How does a small protein grip a site that mixes exposed strand edges with greasy side chains? The edges offer backbone hydrogen bonds, the nonpolar surface needs covering, and charged groups lie close by. The target is a relaxase/mobilization nuclease domain-containing protein from Blautia, and the binder has 70 residues.

Target sequence: MTSLILKITPDEYVNEDAYSKIVKYIYRISKKKSLPILCYGLWPHTHHDIIEQLSHNRTRQKNPPDRLLWHFIISFPDNTPNIYSKYSSFADSIAKLFSYEYQICYACHTDTSNLHFHYVVSSTSYLPNGQPLDEKKNVSICP

Starting binder: MRRLRVLRLKFRKLSDNKAEVTFTFDDGSTLTAEVSFSDGGVEATISDFEENYVPSVLRALLVIPEWVVQ

Predicted starting complex, target first:
């Protein structure tokens, strides 16, 4: 059991340069902290390879969603020492839960206050008959 | 590890930009979070959270309409 904060940024990521912009962003985070970008469904030799693979998967799909990717952030409101080693396994388990259908990469960002994990998930399934990540059907919203 | 689907979102307004959201999953389990809306996006604060709920909660957060806090 873990307490956390999930954040979804307001960007729509519909522009064709979205893969490049966000992967370069998490690459800068990775280099600043000397922690690697971690991936599932992607070969992470370079950040350019990650961008190319995300783009290639989208171009192979007949009807890809307009949104190219989802960027979300998980932070842990915890100030204990060794906070990265405490939560890194949990953060990796989250990425694995997407990886059966979607390409995902993430990097760890430690700013002034909290440990943050930045995730980039393709909105396009790599499965032949897969569905977009955002399933808007079959959710009832009650006021 | 079973992938859960959110079937229902129920909300209770807390302030101009916050609501308590109760997620009901397809196995009958529930989870409650404090959800905040701002220019910086949507943010859910969750206690005692198991990692297997994250993909389902994330997907549900993507479809919460702003009228929930209006």
């Amino acid at each position: 059991m873990t307490s956390l904060i999930l954040k979804i940024t307001p960007d729509e990521y519909v522009n064709e340069d979205a893969y490049s912009k966000i992967v370069k962003y998490i690459y800068r985070i990775s280099k600043k902290k000397s922690l690697p970008i971690l991936c599932y469904g992607l070969w992470p030799h370079t950040h350019h390879d990650i961008i190319e693979q995300l783009s290639h998967n989208r171009t192979r799909q007949k009807n890809p969603p307009d949104r190219l990717l989802w960027h979300f952030i998980i932070s842990f409101p915890d100030n204990t020492p060794n906070i990265y080693s405490k939560y890194s396994s949990f953060a990796d388990s989250i990425a694995k839960l997407f990886s059966y259908e979607y390409q995902i990469c993430y990097a760890c960002h430690t700013d002034t206050s909290n440990l943050h994990f930045h995730y980039v998930v393709s909105s396009t399934s790599y499965l032949p008959n897969g569905q977009p990540l955002d399933e808007k059907k079959n959710v009832s919203i009650c006021p | 590890m079973r992938r859960l689907r959110v079937l229902r979102l129920k909300f209770r307004k807390l302030s101009d930009n916050k609501a308590e959201v109760t997620f009901t999953f397809d196995d009958g389990s529930t989870l409650t979070a404090e959800v905040s809306f701002s220019d910086g996006g949507v943010e859910a604060t969750i206690s005692d959270f198991e990692e297997n709920y994250v993909p389902s909660v994330l997907r549900a957060l993507l479809v919460i309409p702003e009228w929930v806090v209006q």

Every structure and binding outcome here is computed rather than measured. Each design mutates the binder's parent sequence, the best so far, which carries on unless a replacement is named.

Binder strand residues L7 and A44 form backbone hydrogen bonds with target S140 and L6, respectively. True or false: L7F with A44Q strengthens binding?

Prediction: False; binding gets far weaker. No reliable pose emerges. Larger side chains may disturb the strand pairing, but neither mutation is tested alone.

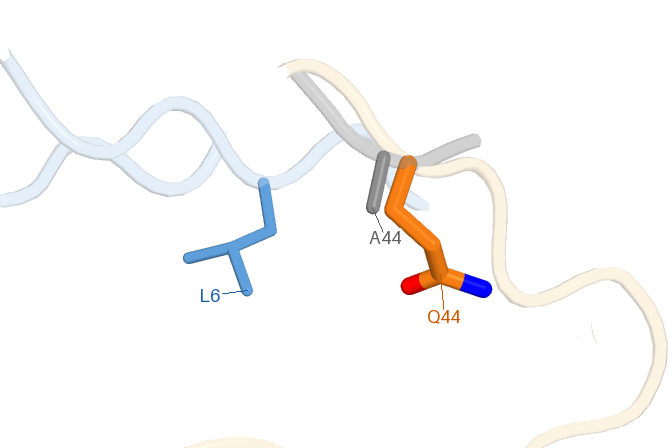
A44Q beside target L6, with the old side chain gray, the new one orange and target residues blue. Throughout, dashed lines are the polar contacts of just the one model drawn; the discussion ignores those that don't recur across predictions.

Binder loop residue F49 rests against target L4. What is the binding consequence of F49L?

Prediction: Enhanced binding. Leucine keeps that contact and adds a backbone hydrogen bond to target T2, perhaps because a smaller side chain lets the loop settle closer. This becomes the parent sequence.

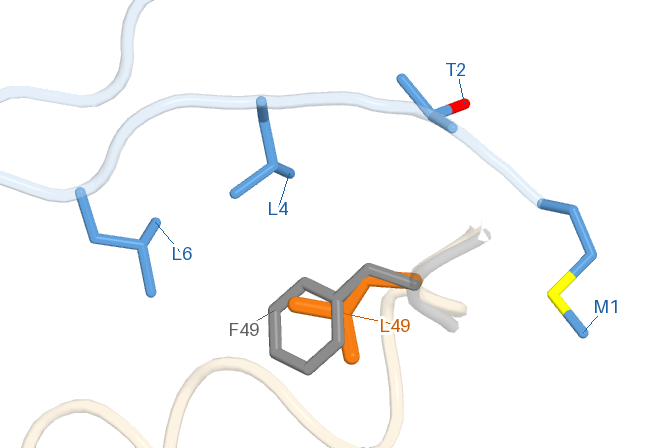
F49L with target M1, T2, L4 and L6.

Binder G40, in a loop, grazes target K7 through P10, while strand residue I46 pairs with the backbone of target L4. Does G40P with I46M tighten or loosen the complex?

Prediction: It loosens the complex greatly, leaving no dependable pose. Proline may forbid a turn that glycine allows, or methionine may support the strand less well; the two effects cannot be separated.

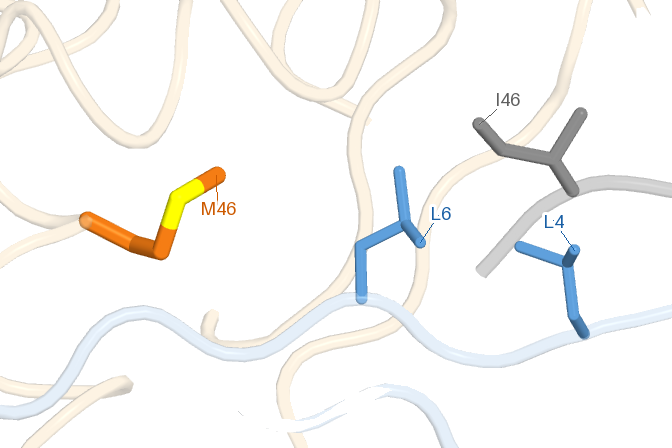
I46M, laid onto the earlier design's pose, with target L4 and L6.

On the binder's helix, V54 touches target L6, F90 and I94. Does V54F sacrifice binding strength?

Prediction: Yes, strength is sacrificed. The ring reaches target F72, I74 and F98, but binder V57 loses target L6 and binder R59 loses its hydrogen bond to target L133. The added bulk probably shifts the helix.

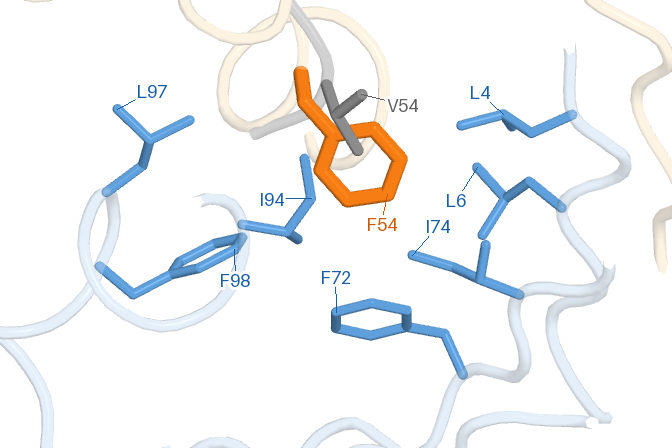
V54F among target L4, L6, F72, I74, I94, L97 and F98.

Binder loop residue R5 has no lasting contact with the target. Is R5N an improvement or a regression?

Prediction: Neither; it performs on par. Asparagine finds no steady partner either, so the charge here seems to matter little.

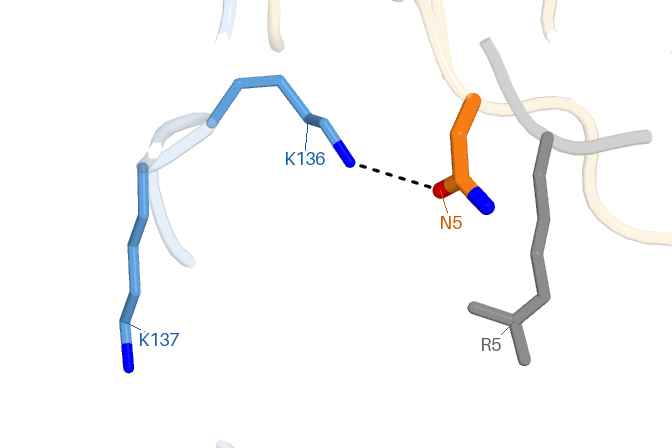
R5N near target K136 and K137.

P65, in the binder's helix, leans on target I141. True or false: P65Q strengthens binding?

Prediction: True, binding improves. Glutamine lies against target I8 and P10 and hydrogen-bonds to the backbone of target T9. That bond likely helps, and removing proline may also relax the helix. This design is the new parent sequence.

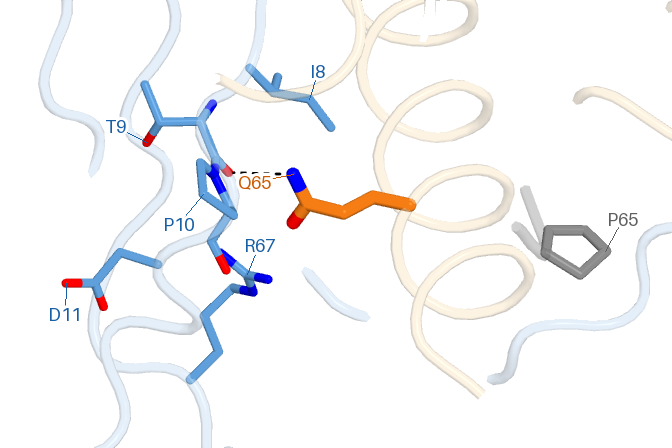
P65Q, with the old binder laid onto the new pose, near target I8, T9, P10, D11 and R67.

Binder strand residue R8 lies across target S140 and C142. How does R8K affect binding?

Prediction: Binding is unaltered. Lysine makes the same contacts, suggesting that arginine's guanidinium group is dispensable.

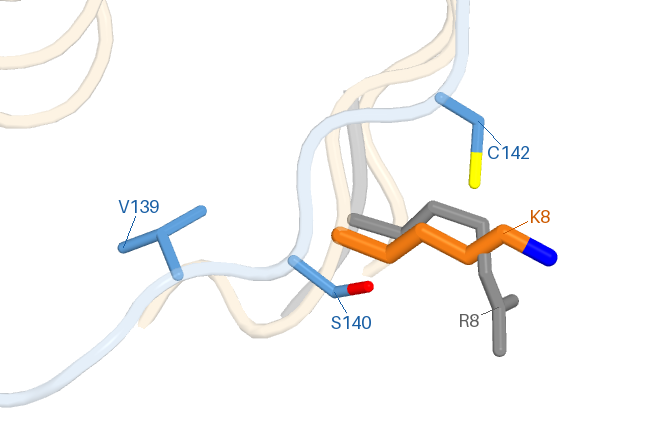
R8K with target V139, S140 and C142.

Binder helix residue P55 meets target L97 and F98. Does P55T tighten or loosen the complex?

Prediction: Neither; the modelled complex is about as tight. Threonine covers the same pair, so another compact side chain apparently serves.

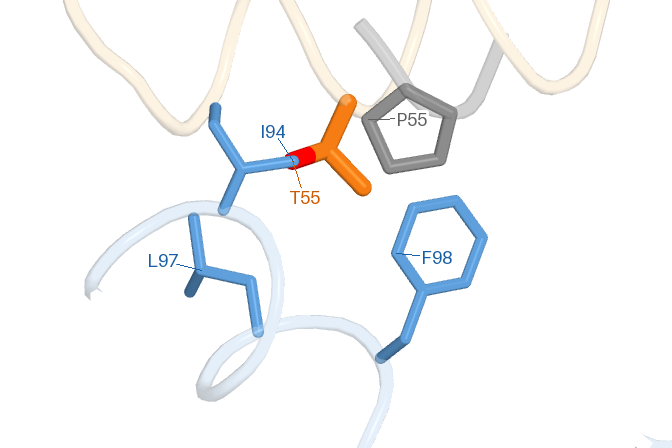
P55T with target I94, L97 and F98.

Binder loop residue D39 brushes target P10, and strand residue A44 pairs with target L6. Does D39S with A44I cost binding strength?

Prediction: Yes, strength drops. Serine still only brushes target P10, while isoleucine keeps the backbone bond and adds packing against target L6. Binder Q65 loses touch with target P10. Crowding at position 44 is plausible, but the mutations are not isolated.

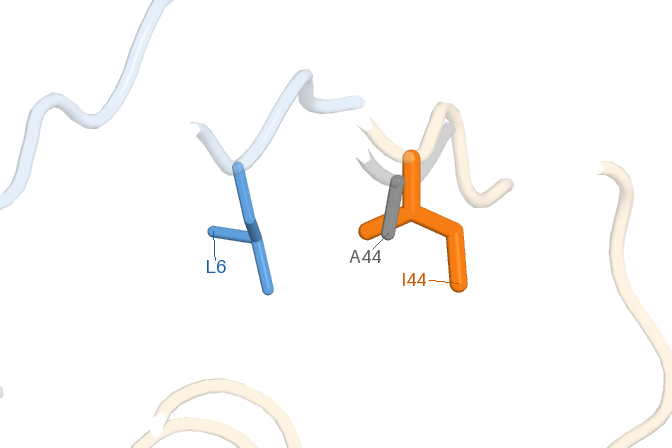
A44I beside target L6.

Binder loop residue L49 holds a backbone hydrogen bond to target T2. Is L49V a step forward or back?

Prediction: Neither; it matches the parent sequence. Valine keeps the bond and touches target L4, consistent with this loop suiting aliphatic side chains smaller than phenylalanine.

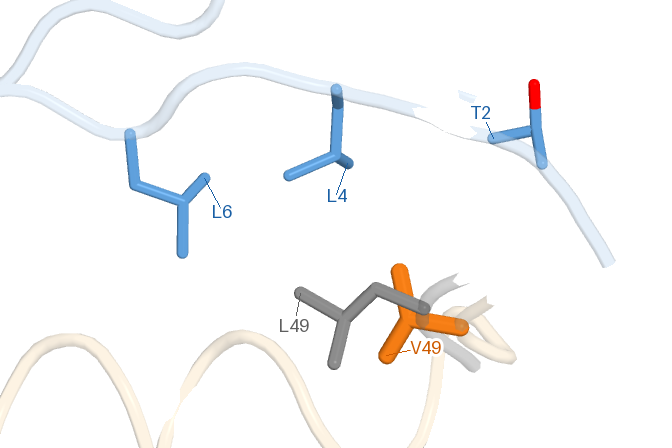
L49V with target T2, L4 and L6.

Binder strand residue G41 makes only glancing contact with target I8, T9 and P10. True or false: G41D strengthens binding?

Prediction: False; binding is essentially unchanged. Aspartate forms a salt bridge with target K7, but binder D48 loses a backbone bond to target T2. Such losses, or the cost of stripping water from the charges, may offset the gain.

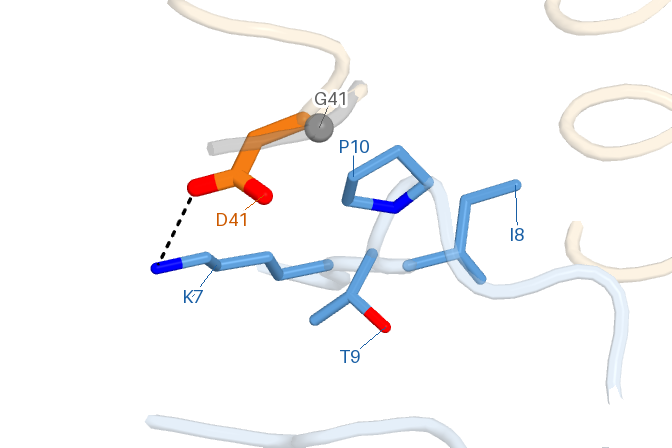
G41D with target K7, I8, T9 and P10.

Binder loop residue R3 hydrogen-bonds to target Y100 and forms a salt bridge with target E135. What does R3P do to binding?

Prediction: Binding is reduced. Proline makes no steady contact, and the loss of arginine's long, charged reach is the likely cause.

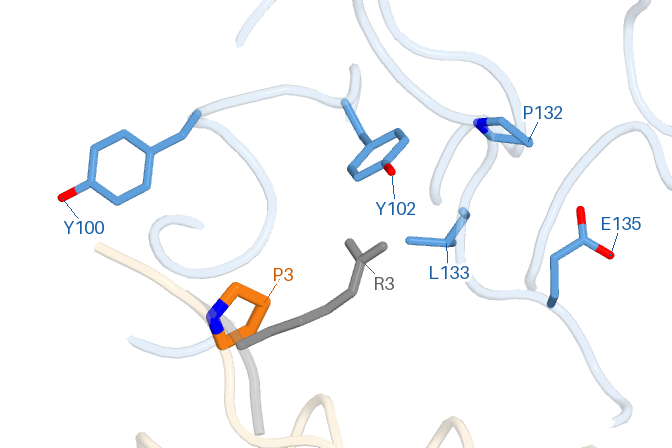
R3P near target Y100, Y102, P132, L133 and E135.

Binder G41 skims target I8 through P10, while helix residue R59 touches target W70 and hydrogen-bonds to the backbone of target E135. Does G41A with R59Y tighten or loosen the complex?

Prediction: It tightens the complex. Alanine settles against target P10, and tyrosine keeps arginine's interactions while also covering target D134 and E135. Either added surface could account for the gain. Both mutations enter the parent sequence.

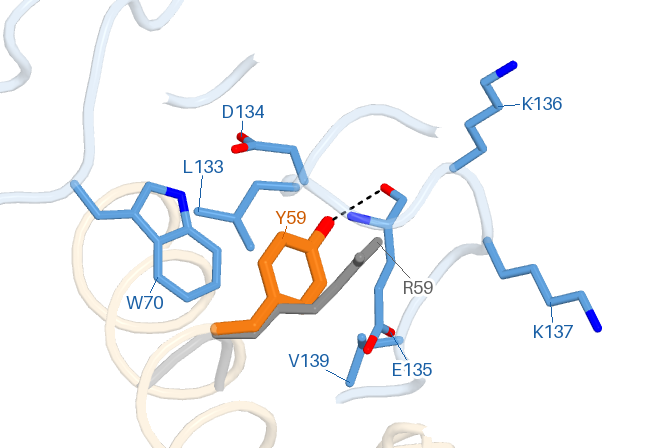
R59Y with target W70, L133, D134, E135, K136, K137 and V139.

Binder strand residue I46 pairs with the backbone of target L4. Does I46K give up binding strength?

Prediction: Yes, strength is lost. The backbone bond survives, but binder R3 and A41 lose contacts. Lysine probably suits the nonpolar surroundings of target L4 and L6 poorly, and it favors strands less than isoleucine does.

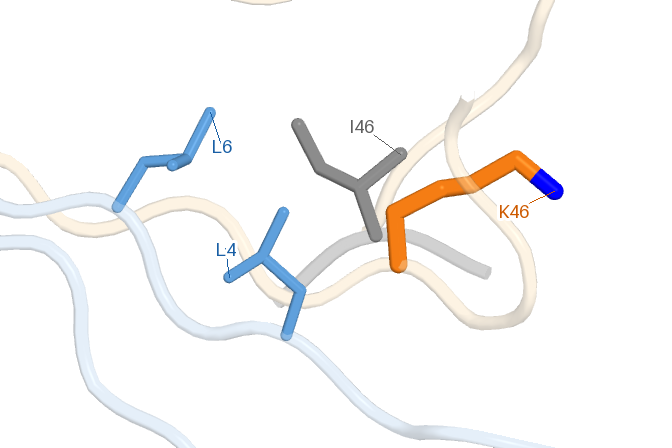
I46K with target L4 and L6.

W67, late in the binder's helix, rests on target I141. Is W67V an improvement or a regression?

Prediction: Neither; the two are comparable. Valine hardly reaches target I141, suggesting that the large ring contributes little.

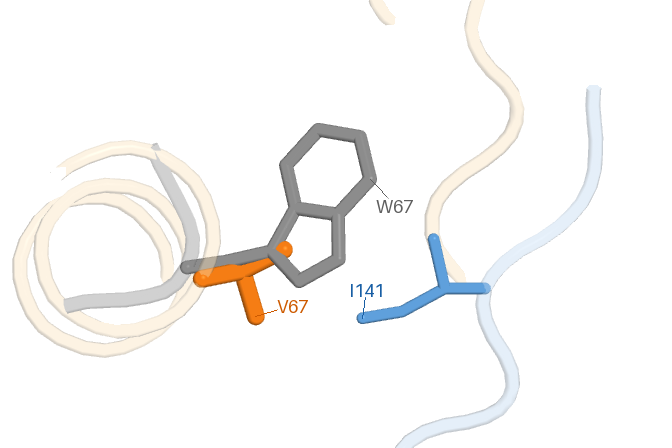
W67V beside target I141.

Binder strand residue A41 sits against target P10. True or false: A41V strengthens binding?

Prediction: False; binding stays about level. Valine also reaches target K7, while binder E43 loses contact with that lysine, so packing may simply be traded.

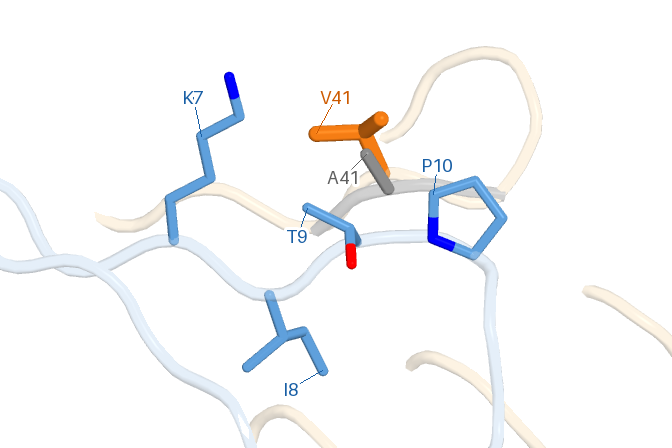
A41V with target K7, I8, T9 and P10.

Binder strand residue L9 touches target V139 and forms backbone bonds with target S140 and C142; V42, on another strand, pairs with target I8. What follows for binding from L9F with V42P?

Prediction: Greatly reduced binding. Phenylalanine touches target V139 and I141, but both backbone bonds at position 9 vanish, as does binder R3's salt bridge. Proline keeps a bond to target I8, though it cannot donate one. Either mutation could distort the sheet.

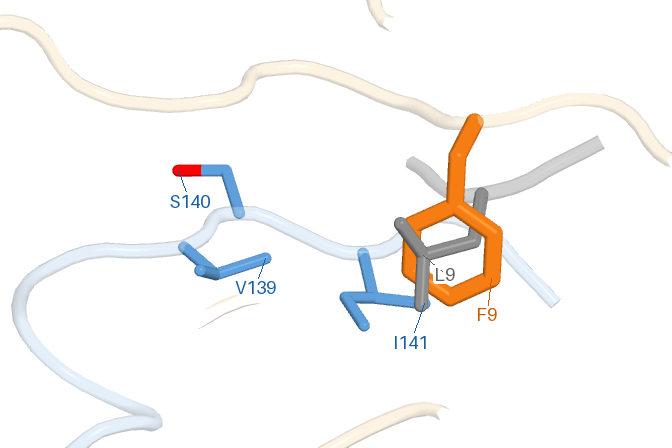
L9F with target V139, S140 and I141.

Binder R8, on its strand, still contacts target S140 and C142. Does R8I tighten or loosen the complex?

Prediction: Neither; the modelled complex holds about equally well. Isoleucine only grazes target V139, S140 and C142. As with lysine, this suggests that the side chain here matters little.

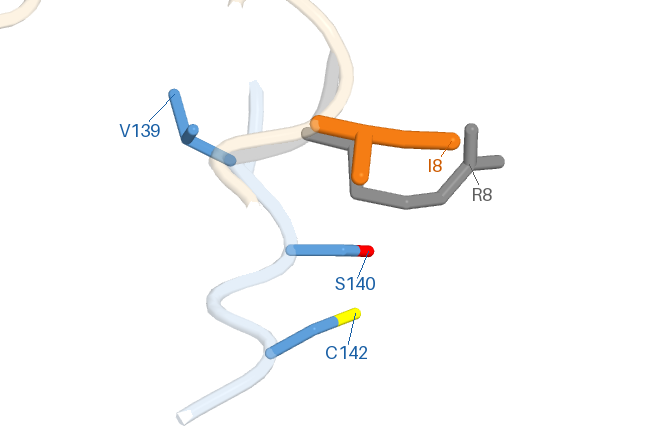
R8I with target V139, S140 and C142.

The best design overall carries G41A, F49L, R59Y and P65Q. It is predicted to bind far better than the starting binder, with a confidently modelled interface.

Final binder: MRRLRVLRLKFRKLSDNKAEVTFTFDDGSTLTAEVSFSDGAVEATISDLEENYVPSVLYALLVIQEWVVQ

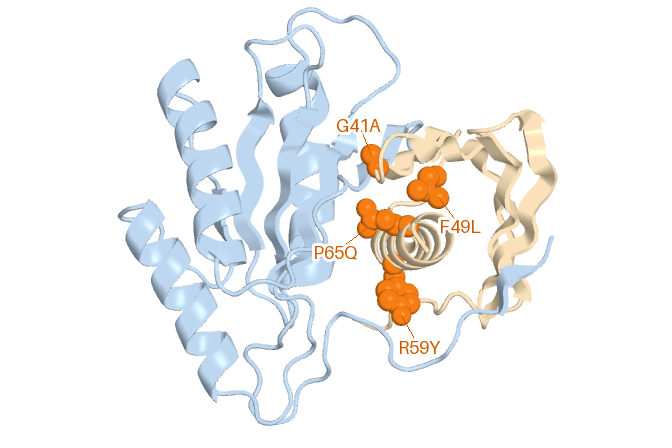
The final complex, with the target pale blue, the binder pale orange and side chains that differ from the start as orange spheres.

What does this target want from a binder? The predictions favor backbone pairing along two edges: binder L7, L9 and F11 with target S140 and C142, and binder V42, A44, I46 and L49 with target I8, L6, L4 and T2. They favor isoleucine over lysine at binder position 46, and leucine or valine at 49.

On the binder's helix, the models favor compact side chains at 54 and 55, with leucines at 58, 61 and 62 covering a patch formed by target L6, I8, W70 and F72. Around it, they favor binder R3 reaching target E135, Q65 bonding to target T9, and Y59 together with A41. Binder positions 5, 8 and 67 tolerate the changes tried.

The predictions argue against phenylalanine at binder position 54 and proline at 3. Proline at 40 or 42 and larger residues at 7, 9 or 44 also warrant caution, although each appears only in a double mutation.